Side-chain replacements in a nanobody against a zinc-ribbon protein

The target is a DUF2116 family Zn-ribbon domain-containing protein from a Bacteroidales bacterium, and the site is a mostly helical patch of its surface. Every structure and binding outcome here is a computational prediction, and none comes from an assay.

Target sequence: MGYDKNIRKMPVCLECGNRIRYGRTDKKFCCEDCRTKHHNDLARAGRSFRNKVIAIINRNYEILDGILRMGMDSADLVDLSALGFAPGMVTSYRHIGKHDVFTCYDIKYIMTKTRIYSIVKINNLSVNLQIKTEMKDQ

Starting nanobody, 116 residues: EVQLVESGGGQVETGGSLRLSCQASGSNEIALAWAWFRQRPGKEREFVATIPDEDDKTTYGSSVKGRFTISRDNAKSTVYLQMNSLKPEDTAVYYCYALFLSGSSWGQGTQVTVSS

This is the structural model for those sequences.
Amino acid sequence: MGYDKNIRKMPVCLECGNRIRYGRTDKKFCCEDCRTKHHNDLARAGRSFRNKVIAIINRNYEILDGILRMGMDSADLVDLSALGFAPGMVTSYRHIGKHDVFTCYDIKYIMTKTRIYSIVKINNLSVNLQIKTEMKDQ
Amino acid sequence: EVQLVESGGGQVETGGSLRLSCQASGSNEIALAWAWFRQRPGKEREFVATIPDEDDKTTYGSSVKGRFTISRDNAKSTVYLQMNSLKPEDTAVYYCYALFLSGSSWGQGTQVTVSS
Repeated sequence: MGYDKNIRKMPVCLECGNRIRYGRTDKKFCCEDCRTKHHNDLARAGRSFRNKVIAIINRNYEILDGILRMGMDSADLVDLSALGFAPGMVTSYRHIGKHDVFTCYDIKYIMTKTRIYSIVKINNLSVNLQIKTEMKDQ
Repeated sequence: EVQLVESGGGQVETGGSLRLSCQASGSNEIALAWAWFRQRPGKEREFVATIPDEDDKTTYGSSVKGRFTISRDNAKSTVYLQMNSLKPEDTAVYYCYALFLSGSSWGQGTQVTVSS
């Protein structure tokens, strides 16, 4: 019988890689379970991209936190970039006076073309106090 | 939880060599990057050398470039600093630093003294 020859022309399942045993030659999945898993994996890939962006921001945070724990409050961007710091990946930005002020989660800093300065961690209790102080100074 | 332990510090004459080692324990993670910092007497802490995920992008402070070489052994969770042609100006406490997905860690430091 020539059925084995016809099977060799059938496509492979996009999910499991097994030869599809029968059906149309444009069939993409060997079964509904593989089809469902493949579509669920595509949805997971979309969430994976946002998680990659978050991972970049988290790496920035760990670098800045490490710098603070070393007792430093400033660093050259070339050195930070060597650790993997991504200067454009911030959680907030404000231009205040002549300074560009950025945050990475609860760490605040000023950034220029070549350096970051005034790296400080915001305490939750200190945030409440800072808000009251700023309002008082208005 | 990750502990970094430096070794290889000590006293050496001008022109001599030392090799610093720093080993991480308490984690199965491979470090995303390693760095050596130093604090010279009366100075702020400064970067000395950095080795990121991609070894071809190592960086060095201008005062040590060409004399110091950073390297890593991921299987041993260890970073090295080969220091050649040492000068009295290299006298400092040297700290290793490691960046992991779970956070960053740094060691207690090791003294390097270069005598005239």

Numbering is sequential along each chain, not by an antibody scheme, and residues are the nanobody's unless marked as the target's. The site combines charged target residues (Arg59, Glu62, Asp65, Arg69, Asp79) with nonpolar ones (Ile63, Met70, Met72, Ala82, Leu83). Each mutant is made from the incumbent, the best design so far.

Mutant 1 carries Ala33Val in CDR1, Pro52His in CDR2 and Ser104Asn in CDR3. Ala33 grazes target Arg59 and Leu83, Pro52 grazes target Ala82, and Ser104 hydrogen-bonds to target Arg69 and the Glu62 backbone. If the budget covers only improvements, does this qualify?

Prediction: It qualifies; computed binding goes up, and it becomes the incumbent. Val33 rests against target Leu83, and His52 hydrogen-bonds to the target Ala82 backbone. Asn104 gives up one bond to target Arg69 but adds bonds to the Glu62 and Asp65 side chains, while Tyr97 gains one to the target Glu62 backbone. Together these probably outweigh the losses, which include Arg45's bond to target Met70.

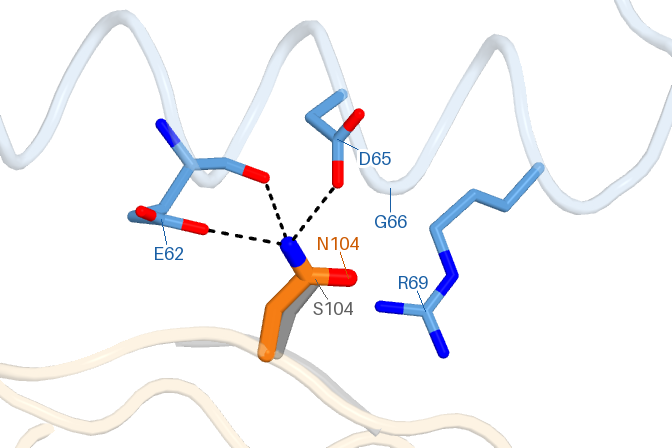
Ser104Asn beside target Glu62, Asp65 and Arg69, with the old side chain gray, the new one orange and target residues blue. Each close-up shows one of several predicted models, with close polar atoms joined by dashes; the text counts only contacts that most of the models share.

Mutant 2 carries Trp34Met, His52Gln, Glu54Asp and Leu99Val. Trp34 and Glu54 have no lasting contact, His52 bonds to target Ala82, and Leu99 in CDR3 lies against target Arg59, Glu62 and Ile63. What is the expected outcome?

Prediction: Probably unchanged binding, so the incumbent stays. Gln52 keeps the backbone bond, while the shorter Val99 reaches only target Glu62. Gains elsewhere, including Leu32 against target Arg59, may compensate.

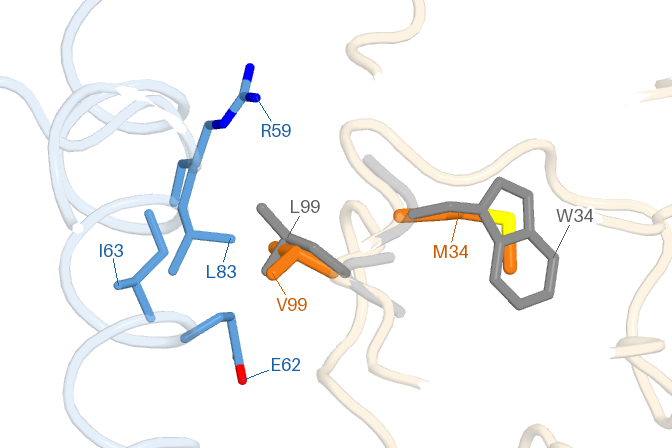
Leu99Val and Trp34Met with target Arg59, Glu62, Ile63 and Leu83.

Mutant 3 carries Thr50Val, Leu99Tyr, Phe100Arg and Asn104Arg. Thr50 in CDR2 touches and hydrogen-bonds to target Ala82, Phe100 has no steady partner, and Leu99 and Asn104 both meet target Glu62. Is this an upgrade?

Prediction: No, it is a large downgrade, with no reliable placement on the target. Valine lacks threonine's hydroxyl, and Arg104 may be repelled by target Arg69, but neither effect is isolated.

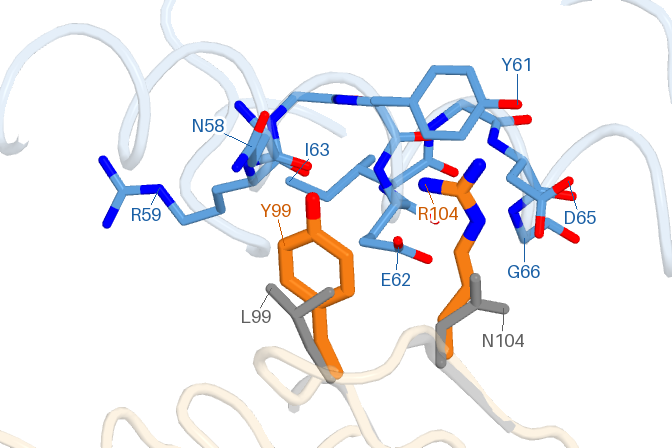
Asn104Arg and Leu99Tyr laid onto the incumbent's pose, with target Asn58 through Gly66.

Mutant 4 carries Val33Leu, Tyr97Asp and Asn104Leu. Val33 and CDR3's Tyr97 touch target Leu83, and Tyr97 and Asn104 bond to target Glu62. Is binding impaired?

Prediction: Yes, modelled binding is severely impaired, and no trustworthy complex emerges. Leucine cannot make asparagine's side-chain hydrogen bonds, and Asp97 would bring negative charge near target Glu62; either could contribute.

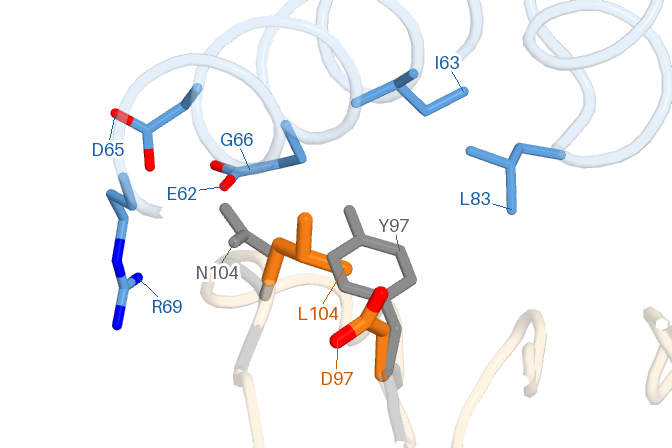
Asn104Leu and Tyr97Asp on the incumbent's pose, with target Glu62, Asp65, Arg69 and Leu83.

Mutant 5 carries Val33Ala, Leu99Lys and Asn104Arg. Val33 meets target Leu83, while Leu99 and Asn104 engage the helix around target Glu62. Is binding preserved, improved or reduced?

Prediction: Greatly reduced, and the pose is uncertain. Ala33 was tolerated in the starting design, so the long, positive side chains at 99 and 104 are likelier causes.

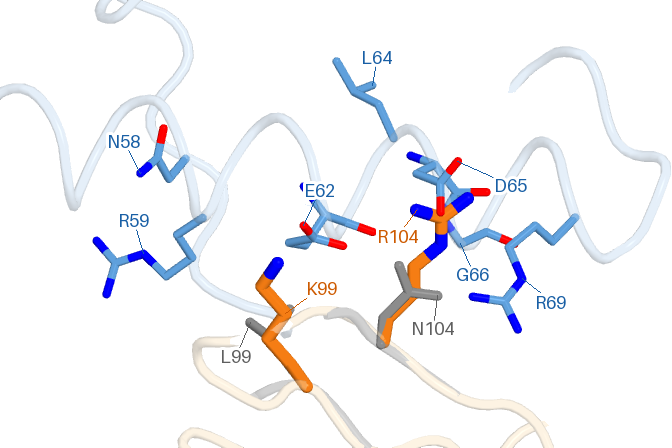
Asn104Arg and Leu99Lys on the incumbent's pose, with target Arg59, Glu62, Asp65 and Arg69.

Mutant 6 carries Val33Met, Thr59Ile, Tyr97Val and Asn104Lys. Val33 and Tyr97 contact target Leu83, Thr59 in CDR2 contacts target Ala82, and Asn104 bonds to target Glu62, Asp65 and Arg69. Claim: this mutant binds better than the incumbent. Agree or disagree?

Prediction: Disagree; it is expected to bind far worse, and it finds no convincing position. Removing both the tyrosine hydroxyl and the asparagine amide plausibly dismantles the bonds around target Glu62.

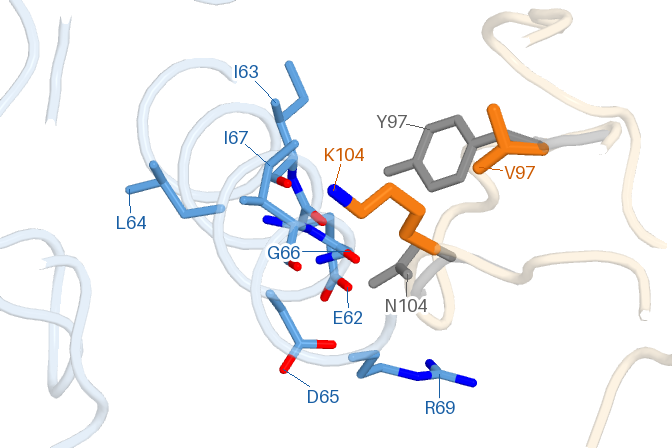
Asn104Lys and Tyr97Val on the incumbent's pose, with target Glu62, Asp65 and Arg69.

Mutant 7 carries Leu99Phe and Ser102Thr. Leu99 sits against target Arg59, Glu62 and Ile63, and Ser102 brushes target Glu62. Does it earn a place in a budget reserved for improvements?

Prediction: It does not; computed binding drops sharply, leaving no dependable pose. Since Ser102 is peripheral, the likelier problem is a rigid ring too large for leucine's space.

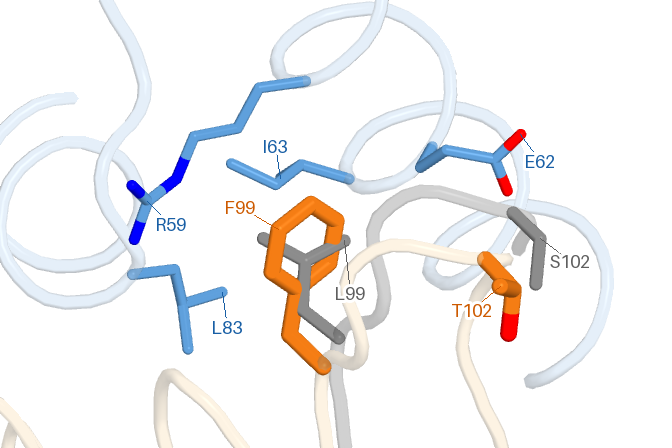
Leu99Phe and Ser102Thr with target Arg59, Glu62, Ile63 and Leu83.

Mutant 8 carries Thr59Phe and Gly103His. Thr59 rests on target Ala82, and Gly103 in CDR3 skims target Glu62. What should happen to binding?

Prediction: It probably improves, and this mutant becomes the incumbent. Both new residues keep their predecessors' partners. Asn104 gains a bond to target Arg69, while Tyr97 loses its packing against target Leu83. The phenyl ring may cover target Ala82 more fully, though neither replacement can be credited alone.

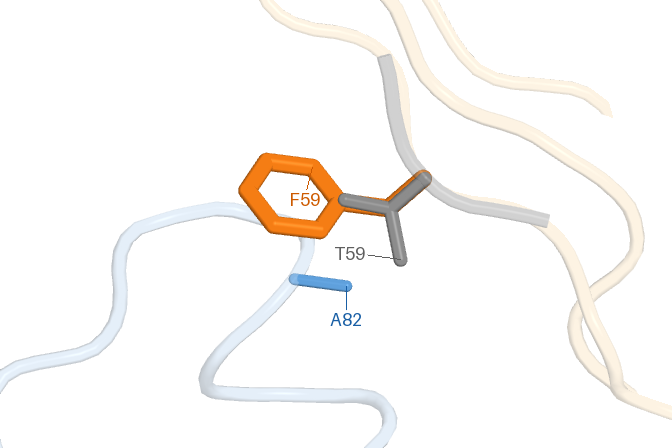
Thr59Phe beside target Ala82.

Mutant 9 carries Asp53Pro and Ser102Gly. Asp53 in CDR2 has no steady contact in the incumbent, and Ser102 only brushes target Glu62. Is this a step up?

Prediction: No, it is a sideways move and is not kept. Pro53 and Gly102 leave the contacts as they were, suggesting that neither position bears much load.

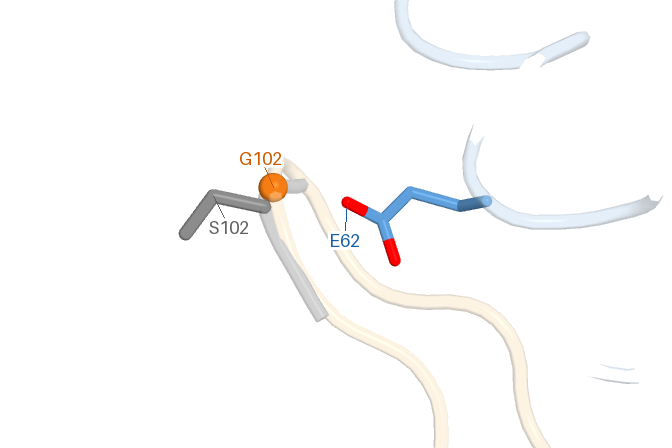
Ser102Gly beside target Glu62.

Mutant 10 carries Val33Leu, Tyr97Asp, Leu99Pro and Asn104Ser. Val33 touches target Leu83, and the other three all engage target Glu62. Does binding suffer?

Prediction: Yes, badly, and the modelled nanobody adopts a different pose. Leu33 meets target His99, Asp97 forms a salt bridge with target Arg94, Pro99 contacts target Ile96 and Lys108, and Ser104 has no steady partner. Losing three CDR3 anchors probably explains the move.

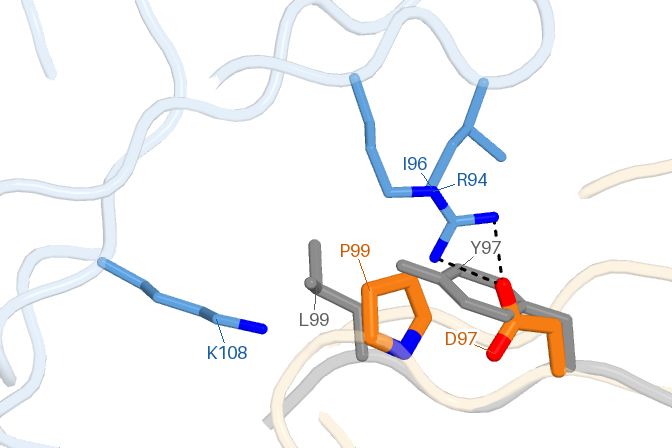
Leu99Pro and Tyr97Asp with target Arg94, Ile96 and Lys108, the incumbent laid onto the mutant's pose.

Mutant 11 carries Thr50Met and Tyr97Gly. Thr50 lies against target Ala82, and Tyr97 bonds to the target Glu62 backbone. Is binding preserved, improved or reduced?

Prediction: Much reduced, with no credible arrangement of the complex. Glycine removes the entire tyrosine side chain, and methionine may crowd target Ala82.

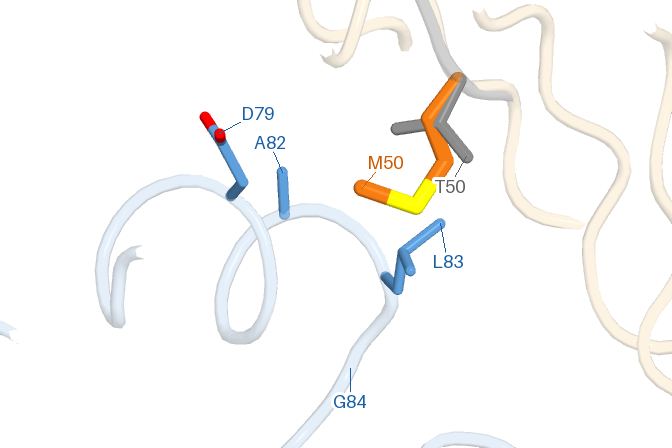
Thr50Met on the incumbent's pose, with target Asp79, Ala82, Leu83 and Gly84.

Mutant 12 carries Thr50Leu and Leu99Phe. Thr50 touches target Ala82, and Leu99 touches target Arg59, Glu62 and Ile63. Claim: this mutant beats the incumbent. Agree or disagree?

Prediction: Disagree; computed binding is far worse and the pose unresolved. Phe99 has now fared poorly with two different companions, which strengthens the inference that it is too bulky.

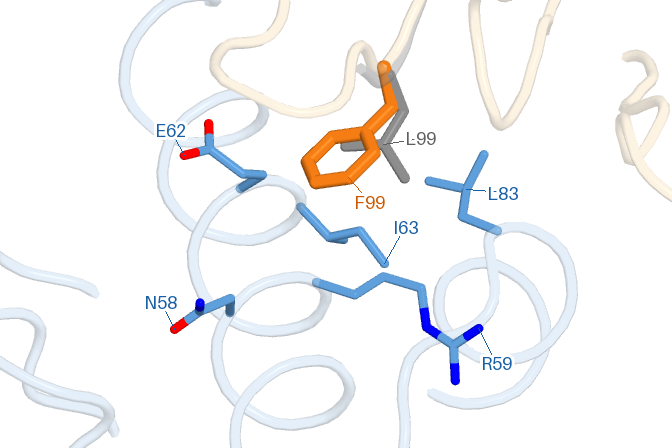
Leu99Phe on the incumbent's pose, with target Arg59, Glu62, Ile63 and Leu83.

Mutant 13 carries Leu32Glu and Trp34Tyr in CDR1, Asp55Glu in CDR2 and Leu101Lys in CDR3. None of the old residues contacts the target steadily. With funds only for improvements, does it qualify?

Prediction: It qualifies; expected binding rises, and it becomes the incumbent. Glu32 grazes target Arg59, Lys101 grazes target Asn58 and Glu62, and Tyr97 regains target Leu83. Tyr34 and Glu55 have no steady partners. Complementary charges at the rim may help, but such faint contacts do not settle the cause.

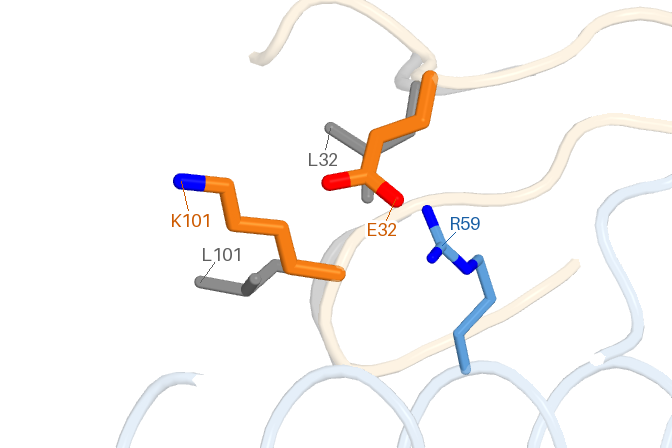
Leu101Lys and Leu32Glu with target Arg59.

Mutant 14 carries Thr50Gly, Tyr97Thr, Leu99Ile and Asn104Ser. Thr50 meets target Ala82, and the other three surround target Glu62. What outcome is expected?

Prediction: Probably much diminished binding, with no well-defined pose. Three side chains shrink and the fourth branches differently, which may loosen several contacts at once.

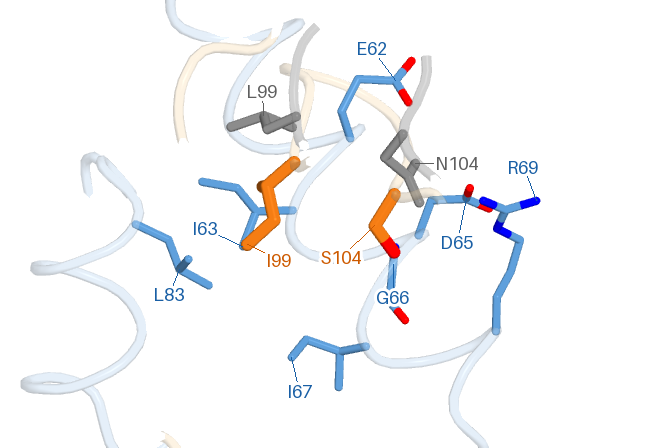
Asn104Ser and Leu99Ile on the incumbent's pose, with target Glu62, Ile63, Asp65 and Arg69.

Mutant 15 carries Val33Gln, His52Gln and Phe59Lys. Val33 now only skims target Leu83, His52 bonds to the target Ala82 backbone, and Phe59 rests on that same alanine. Is this an upgrade?

Prediction: No, it is a downgrade. Gln33 bonds to target Arg59 and the Ala82 backbone and presses against target Leu83, and Lys59 still touches target Ala82. Gln52, unlike in mutant 2, loses steady contact. That loss, or the missing aromatic ring, may outweigh the added hydrogen bonds.

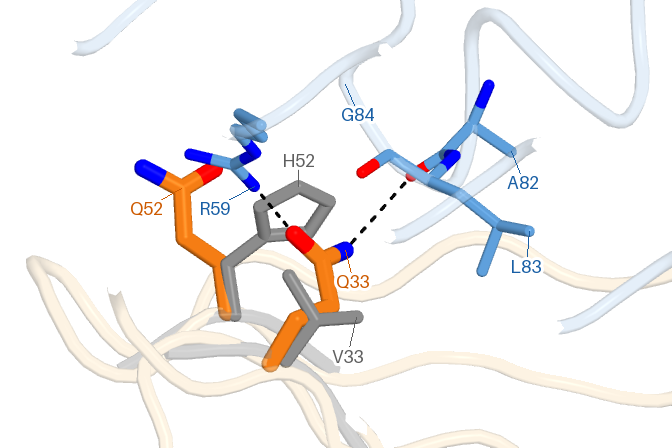
Val33Gln and His52Gln with target Arg59, Ala82, Leu83 and Gly84.

Mutant 16 carries Ala35Ile in CDR1 and Phe100Ala in CDR3. Ala35 lightly touches target Leu83, as Phe100 does target Glu62. Is binding impaired?

Prediction: Yes, modelled binding is heavily impaired, and no reliable pose remains. The slight original contacts do not explain this. Isoleucine may overfill a tight space, or Phe100 may support the loop's shape.

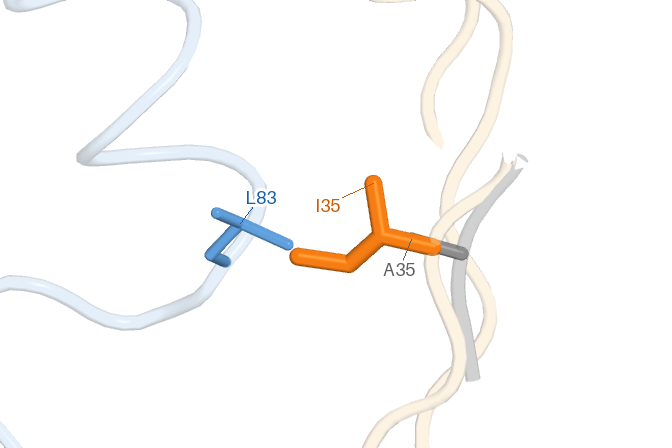
Ala35Ile on the incumbent's pose, beside target Leu83.

The best design overall is mutant 13, which accumulates Leu32Glu, Ala33Val, Trp34Tyr, Pro52His, Asp55Glu, Thr59Phe, Leu101Lys, Gly103His and Ser104Asn. It is predicted to bind far better than the start, with moderate confidence in its interface.

Final sequence: EVQLVESGGGQVETGGSLRLSCQASGSNEIAEVYAWFRQRPGKEREFVATIHDEEDKTFYGSSVKGRFTISRDNAKSTVYLQMNSLKPEDTAVYYCYALFKSHNSWGQGTQVTVSS

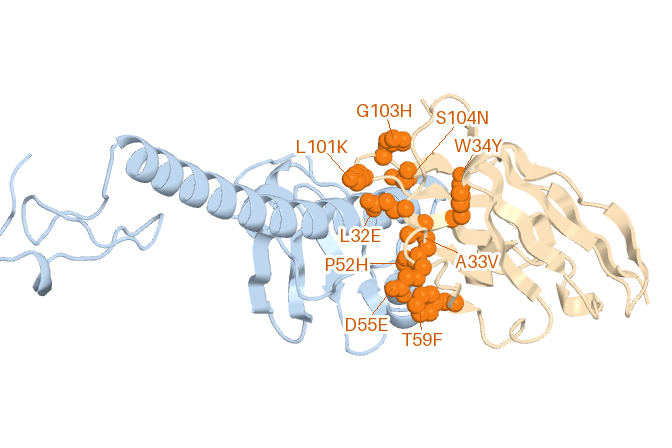
The final complex, with the target pale blue, the nanobody pale orange and side chains that differ from the start as orange spheres.

Against this target, the predictions favor a CDR3 anchored around target Glu62. That means a compact amide, Asn104, bonding to target Glu62, Asp65 and Arg69; a modest aliphatic side chain, Leu99, beside target Arg59 and Ile63; and a hydroxyl-bearing ring, Tyr97, spanning the target Glu62 backbone and Leu83. Around target Ala82 they favor small Thr50, a hydrogen-bond donor such as His52, and aromatic Phe59. Framework Phe37, Arg45 and Trp106 cover target Met70, and Phe47 covers target Asp79 and Ala82, though none of these was varied.

The predictions disfavor aromatic or positive residues at 99, long positive or nonpolar ones at 104, replacing Thr50 or Tyr97, and pairing a larger residue at 35 with the loss of Phe100. Because every mutant combines replacements, each single-position preference remains an inference.